Scientist: The target is the omega subunit of DNA-directed RNA polymerase from the PVC group: MIEALKSDEIVQKVGGRFRLTALIQKRLGEIIDGARPLVERNGMSDLEIVIEEIMQDKITINDGTGGDA

The starting antibody Fv is: VH: EVQLVESGGGLVQPGGSLRLSCAASGFTLTNYIMNWVRQAPGKGLEWVGEIQTSGDTETTHYAESVKGRFTISRDDSKNSLYLQMNSLKTEDTAVYYCARYVVVLSGLSPSSHYLDPWGQGTTVTVSS VL: DIVMTQTPLSLSVTPGQPASISCKSSQSLTARNGTTFLNWVLQKPGQSPQRLIYEASKRASGVPDRFSGSGSGTDFTLKISRVEAEDVGVYYCMQLKGLATFGQGTKLEIK

Where do they meet?

Colleague: I number each chain sequentially, with H: for heavy, L: for light and no prefix for the target. CDR-H3 pairs its backbone with Thr60 and Asn62 and reaches the helix bearing Leu23, Lys26 and Glu30, which CDR-L1 also touches. CDR-H2 and CDR-L3 meet the loop from Gly34 to Glu40. None of these binders has been made or tested; structures and outcomes alike are predictions.

Scientist: Each trial builds on the best design so far, the parent. How does H:S109T+L:Y54L alter the interaction?

Colleague: The predicted interaction is about the same. In CDR-H3, H:Thr109 keeps the backbone hydrogen bond to Lys26 but loses serine's bond to Gly66. Framework L:Leu54 packs against Ala69, where tyrosine meets Gly67, and H:Tyr114 lets go of Gly67. These contacts with the target's tail seem exchangeable.

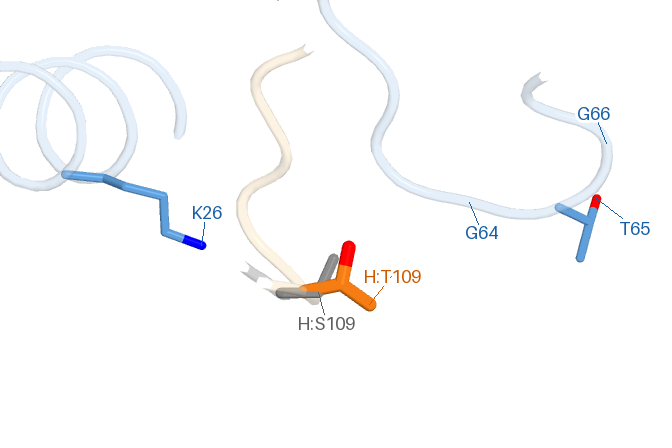
H:S109T near Lys26 and Gly66, with the old side chain gray, the new one orange and target residues blue. The close-ups each come from a single predicted structure, whose polar contacts are dashed; only those that persist from model to model count as bonds in the text.

Scientist: Is L:G98L likely to harm binding?

Colleague: No, it is predicted to be neutral. This CDR-L3 position goes from grazing Arg36 to bonding with it through the backbone. L:Tyr54 gains a bond to Asp68, while H:Tyr114 loses its Gly67 packing. Ties leave the parent unchanged.

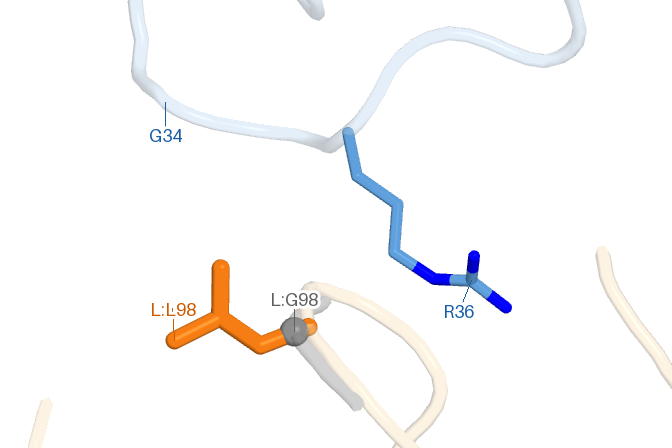
L:G98L beside Gly34 and Arg36.

Scientist: Tell me if H:L105F+L:S61R compromises binding.

Colleague: Yes, predicted binding is compromised. In the parent, H:Leu105 of CDR-H3 rests against Leu23, Arg27 and Ile59, while L:Ser61 of CDR-L2 hardly reaches Asp68. The variant cannot be placed reliably, so neither mutation can be singled out.

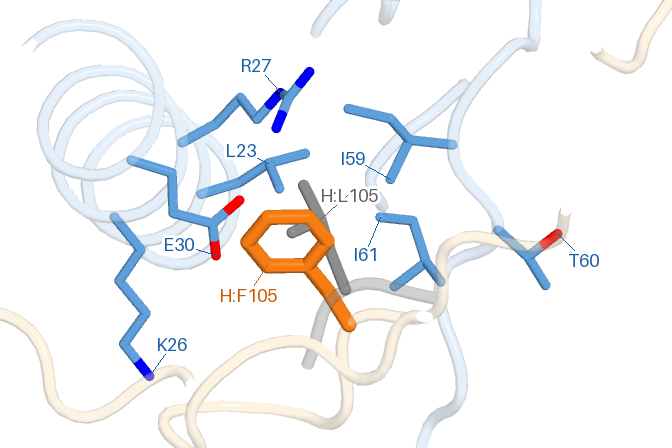
H:L105F among Leu23, Arg27 and Ile59.

Scientist: If H:E50W were the only difference from the parent, would binding remain the same?

Colleague: No, it is expected to decrease. H:Glu50 in CDR-H2 forms a salt bridge with Arg36. There is no dependable structure with tryptophan, but losing the charge and adding bulk are plausible causes.

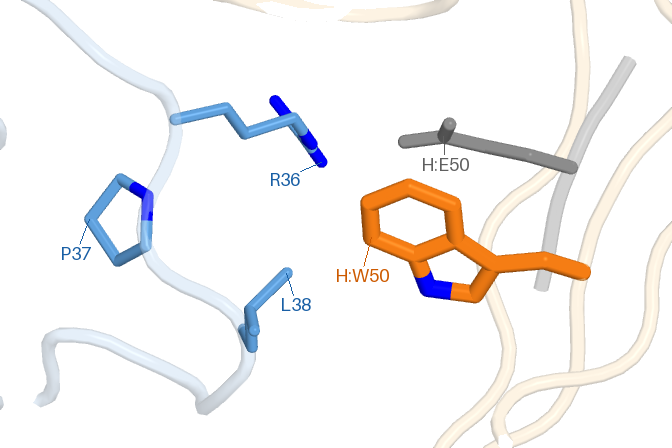
H:E50W near Arg36, Pro37 and Leu38.

Scientist: Could H:S109G give a tighter hold?

Colleague: No, the modelled hold stays similar. Like threonine, glycine keeps the backbone bond to Lys26 and drops the one to Gly66, suggesting that this side chain matters little.

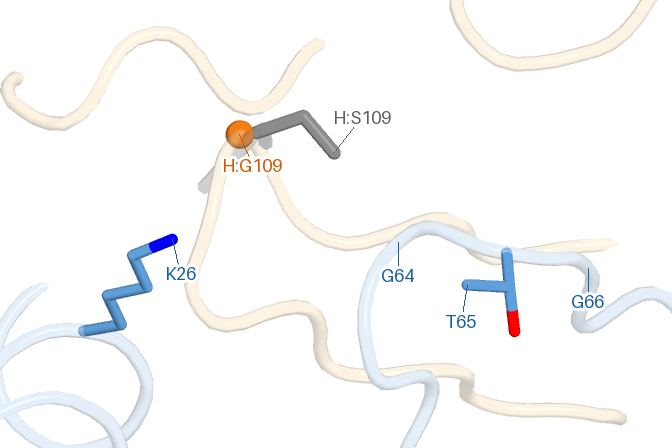
H:S109G near Lys26 and Gly66.

Scientist: How does L:L99I alter the interaction?

Colleague: It leaves the computed interaction essentially unaltered. In CDR-L3, isoleucine leans on Arg36, which leucine only brushes, while H:Tyr114 loses its packing against Gly67.

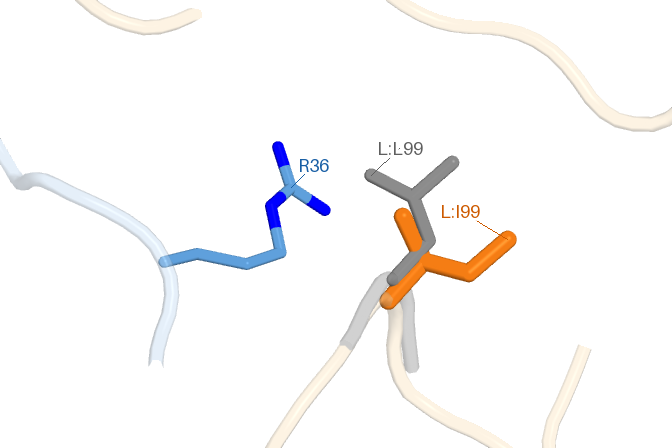
L:L99I beside Arg36.

Scientist: Is H:P110S likely to be harmful?

Colleague: No, the prediction is neutral. This CDR-H3 proline skims Lys26 and Gly66, and serine skims only Lys26, so little contact is at stake.

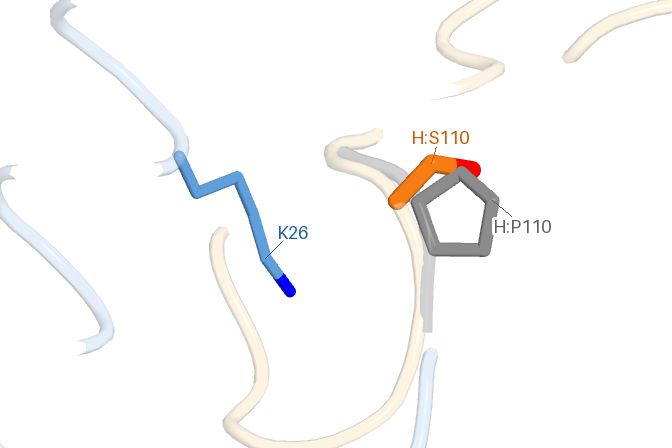
H:P110S near Lys26.

Scientist: Tell me if L:N33V compromises binding.

Colleague: It doesn't; it strengthens predicted binding and gives us a new parent. The CDR-L1 asparagine hydrogen-bonds to Glu30 and the Lys26 backbone, whereas valine packs against Lys26 and Gly29. Glycine leaves the helix surface open and lysine has a long hydrocarbon stem, so a small nonpolar group may suit this patch. The gain comes despite H:Tyr114 losing its Gly67 contacts.

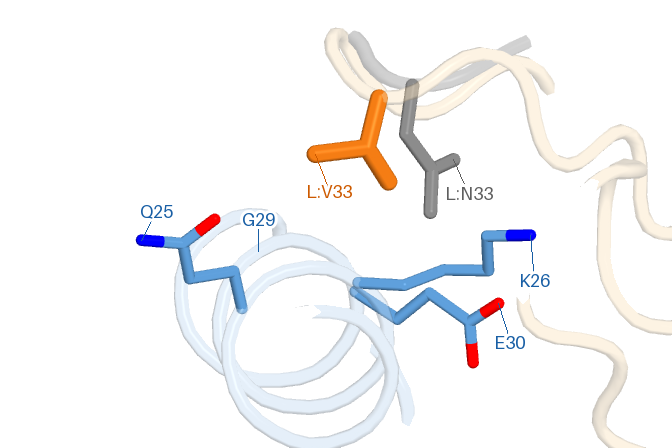
L:N33V against Lys26, Gly29 and Glu30.

Scientist: With H:S111Q as the only difference, would binding remain the same?

Colleague: No, it is predicted to decrease. Glutamine keeps serine's hydrogen bond to Glu30 and adds packing against Leu23, Lys26, Arg27 and Glu30. However, its CDR-H3 neighbour H:Leu105 loses Arg27 and Ile59, and H:Val104 loses Gly67. The longer side chain may displace better contacts than it makes.

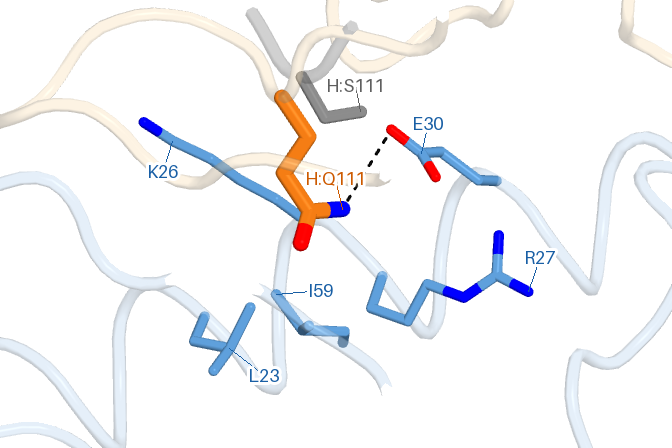
H:S111Q among Leu23, Lys26, Arg27 and Glu30.

Scientist: Could H:S54H+L:T35D tighten the hold?

Colleague: No, the expected hold is looser. H:Ser54 lies against Val39 and Glu40, bonding to the latter's backbone, and L:Thr35 hydrogen-bonds to Glu30. Aspartate could repel Glu30 and histidine could crowd the loop, but the variant's placement is too uncertain to tell.

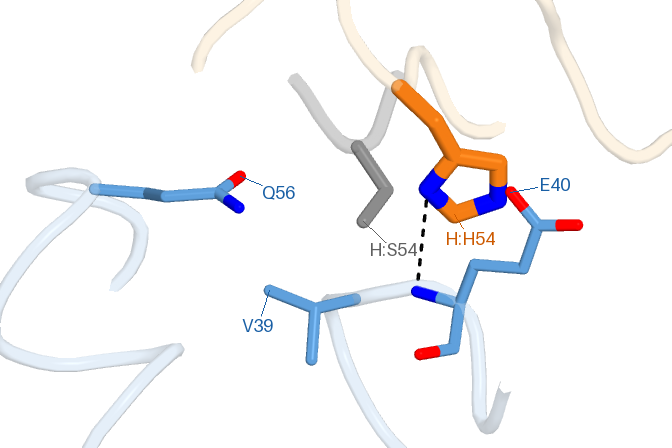
H:S54H near Val39, Glu40 and Gln56.

Scientist: How does L:R32N+L:S61R alter the interaction?

Colleague: The predicted interaction hardly changes. L:Asn32 replaces arginine's salt bridge to Asp33 with a hydrogen bond, keeping the packing and backbone bond. L:Arg61 gives up the backbone bond that serine makes to Asp68 in this parent. Neither lost contact appears essential.

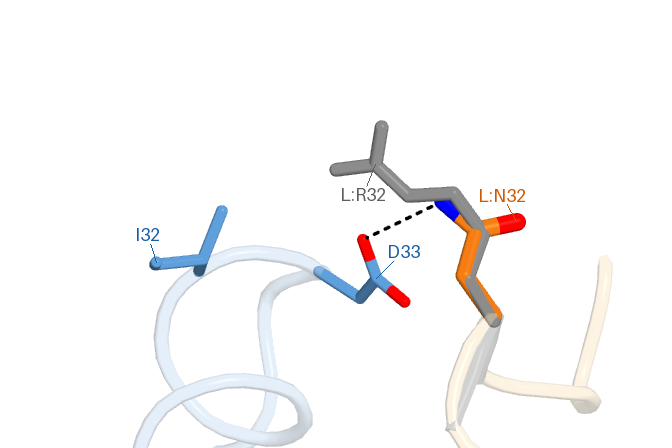
L:R32N beside the target's Ile32 and Asp33.

Scientist: Is L:R32N+L:V33H likely to be harmful?

Colleague: Yes, it is predicted to harm binding. L:His33 only grazes the helix where valine sits against Lys26 and Gly29. L:Asn32 retains just its backbone bond to Asp33, and L:Lys97 loses its bond to that residue. Since the previous trial tolerates L:R32N, I suspect the histidine, though it isn't isolated.

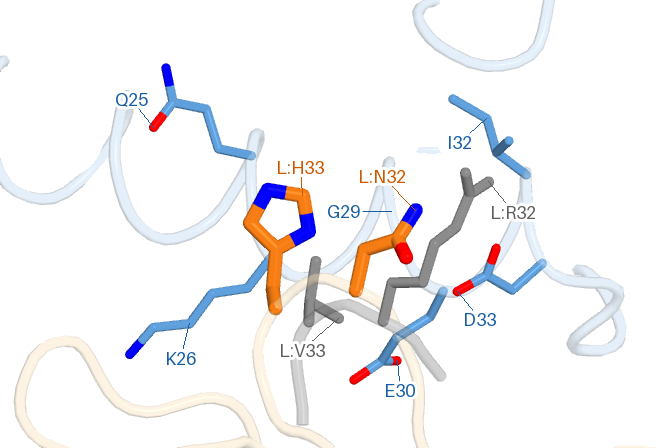
L:R32N+L:V33H near Lys26, Gly29 and Asp33.

Scientist: Tell me if H:L108Y compromises binding.

Colleague: No, modelled binding is intact, though no better. Tyrosine in CDR-H3 settles against Asp63 and Gly64, where leucine has only glancing contacts. Meanwhile, CDR-H2 loses contacts with Val39 and gains a bond to Leu38, so the changes may cancel.

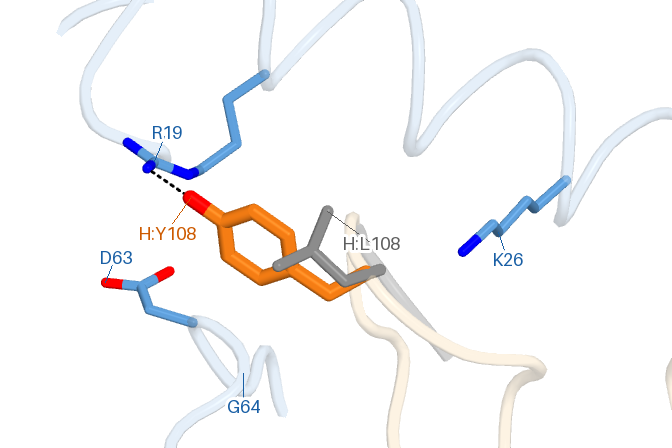
H:L108Y near Lys26, Asp63 and Gly64.

Scientist: If only H:H113K+L:A31H were changed, would binding remain the same?

Colleague: No, predicted binding falls sharply. In the parent, H:His113 hydrogen-bonds to Glu30 and L:Ala31 sits against Asp33. Lysine might seem a natural partner for glutamate, but fit may matter more than charge at these spots. Without a trustworthy structure, the cause stays open.

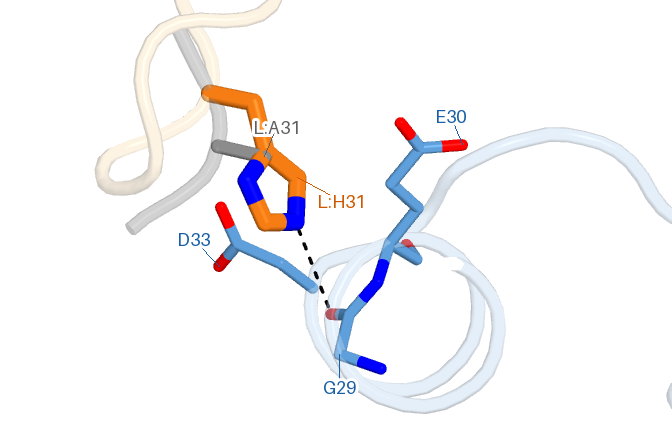
L:A31H near Gly29, Glu30 and Asp33.

Scientist: Could H:Q52M give a tighter hold?

Colleague: Yes, the computed hold is tighter, and the mutation joins the parent. Glutamine in CDR-H2 hydrogen-bonds to the backbone of Pro37, Leu38 and Val39. Methionine gives up those bonds but still packs against Leu38 and Val39, and L:Gly98 gains a backbone bond to Arg36. Burying an amide means stripping away its water, so a nonpolar side chain may cover this patch more cheaply.

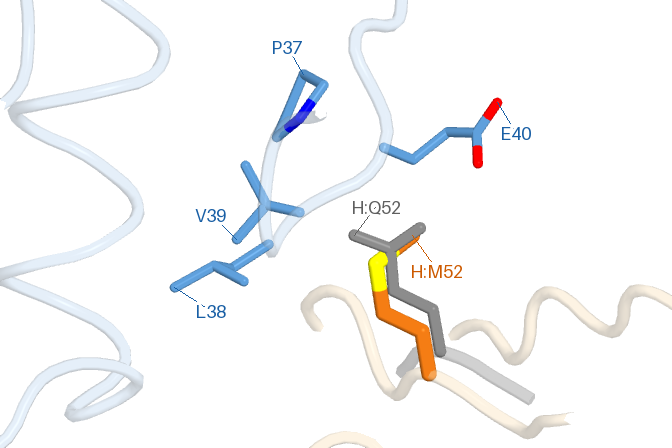
H:Q52M against Pro37, Leu38 and Val39.

Scientist: How does H:T53V+H:G107V alter the interaction?

Colleague: The predicted interaction is enhanced, and both carry forward. H:Val53 keeps threonine's backbone bond to Lys58. In CDR-H3, H:Val107 packs against Arg19, Ala22 and Leu23 and makes a backbone bond to Lys26, where glycine scarcely touches the target. Covering more helix is the likelier explanation, but neither mutation is tried alone.

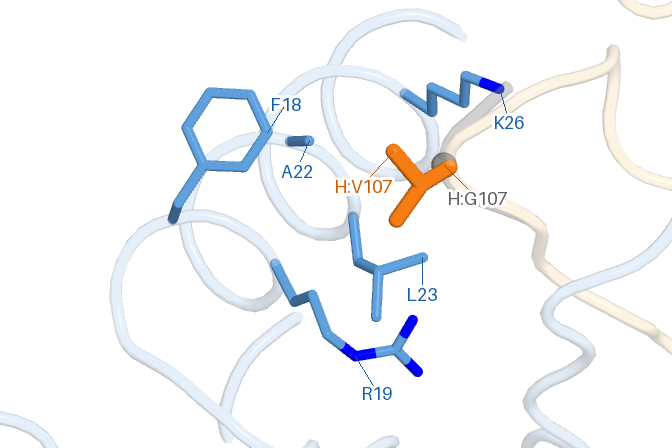
H:G107V near Arg19, Ala22, Leu23 and Lys26.

Scientist: Is H:L105F+L:G98L likely to be harmful?

Colleague: No, it is predicted to be beneficial, and this becomes the parent. H:Phe105 keeps the backbone pairing and the Leu23 contact, trading Arg27 and Ile59 for Ala22, Lys26 and Ile61. L:Leu98 loses glycine's backbone bond to Arg36. The ring may fill this largely nonpolar site better. Yet in the starting design H:L105F fares worse alongside L:S61R, and L:G98L alone is neutral, so the benefit seems to depend on context.

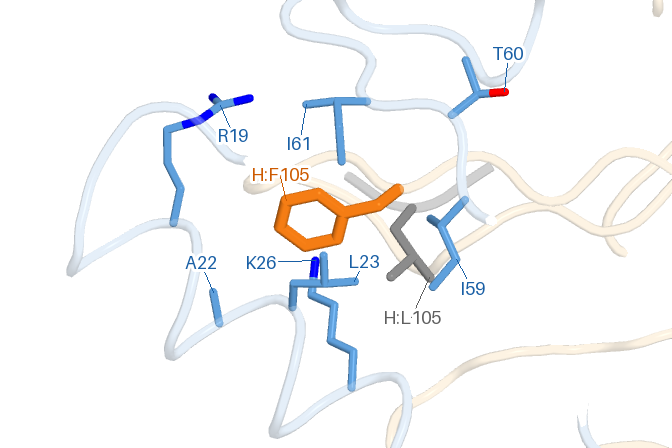
H:L105F among Ala22, Leu23, Lys26 and Ile61.

Scientist: Tell me if H:I33W+H:F105Y compromises binding.

Colleague: Yes, predicted binding is severely compromised. In CDR-H1, H:Trp33 keeps isoleucine's contacts with Arg36 and Leu38, adding Pro37 and a bond to the Leu38 backbone. H:Tyr105 retains the backbone pairing but loses Ala22 and Ile61. Its hydroxyl may be unwelcome there, or tryptophan too bulky; the trial cannot separate them.

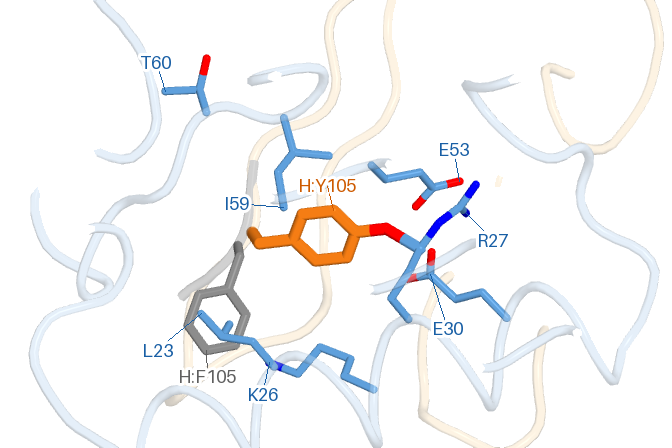
H:F105Y near Leu23, Lys26 and Thr60.

Scientist: Which design comes out best overall?

Colleague: The one carrying H:Q52M+H:T53V+H:L105F+H:G107V+L:N33V+L:G98L. It is predicted to bind far better than the start, with a confidently modelled interface.

Its sequence is: VH: EVQLVESGGGLVQPGGSLRLSCAASGFTLTNYIMNWVRQAPGKGLEWVGEIMVSGDTETTHYAESVKGRFTISRDDSKNSLYLQMNSLKTEDTAVYYCARYVVVFSVLSPSSHYLDPWGQGTTVTVSS VL: DIVMTQTPLSLSVTPGQPASISCKSSQSLTARVGTTFLNWVLQKPGQSPQRLIYEASKRASGVPDRFSGSGSGTDFTLKISRVEAEDVGVYYCMQLKLLATFGQGTKLEIK

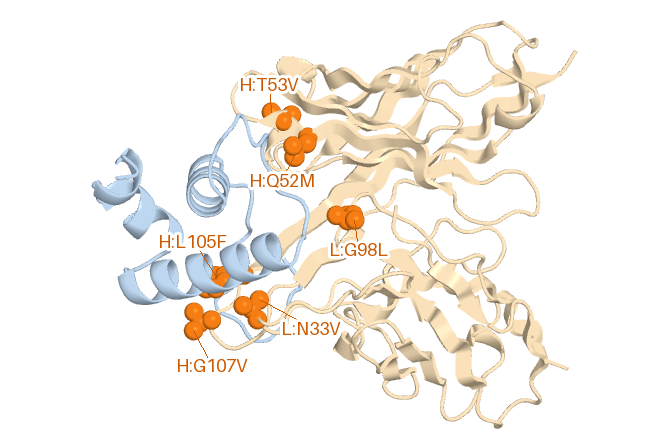
The final complex, with the target pale blue, the binder pale orange and side chains that differ from the start as orange spheres.

Scientist: What does this target want from a binder?

Colleague: The predictions favor nonpolar packing around a retained set of polar contacts. Against the helix, they favor compact L:Val33 and, with their partner mutations, H:Val107 and aromatic H:Phe105. Over Leu38 and Val39, they favor flexible, nonpolar H:Met52. The best design keeps the backbone pairing of H:Val103 and H:Phe105 along Thr60 to Asn62, acidic H:Glu50 opposite Arg36, and hydrogen bonds from H:His113 and L:Thr35 to Glu30. H:Leu108, H:Ser109 and H:Pro110 tolerate the changes tried.

The predictions argue against replacing H:Glu50 with a bulky neutral residue or lengthening H:Ser111. Less certainly, because the mutations come in pairs, they disfavor histidine at L:Ala31, L:Val33 or H:Ser54, an acid at L:Thr35, lysine at H:His113, tryptophan at H:Ile33 and a hydroxyl on H:Phe105. Extra contacts alone do not guarantee better predicted binding, so check what a new side chain costs its neighbours.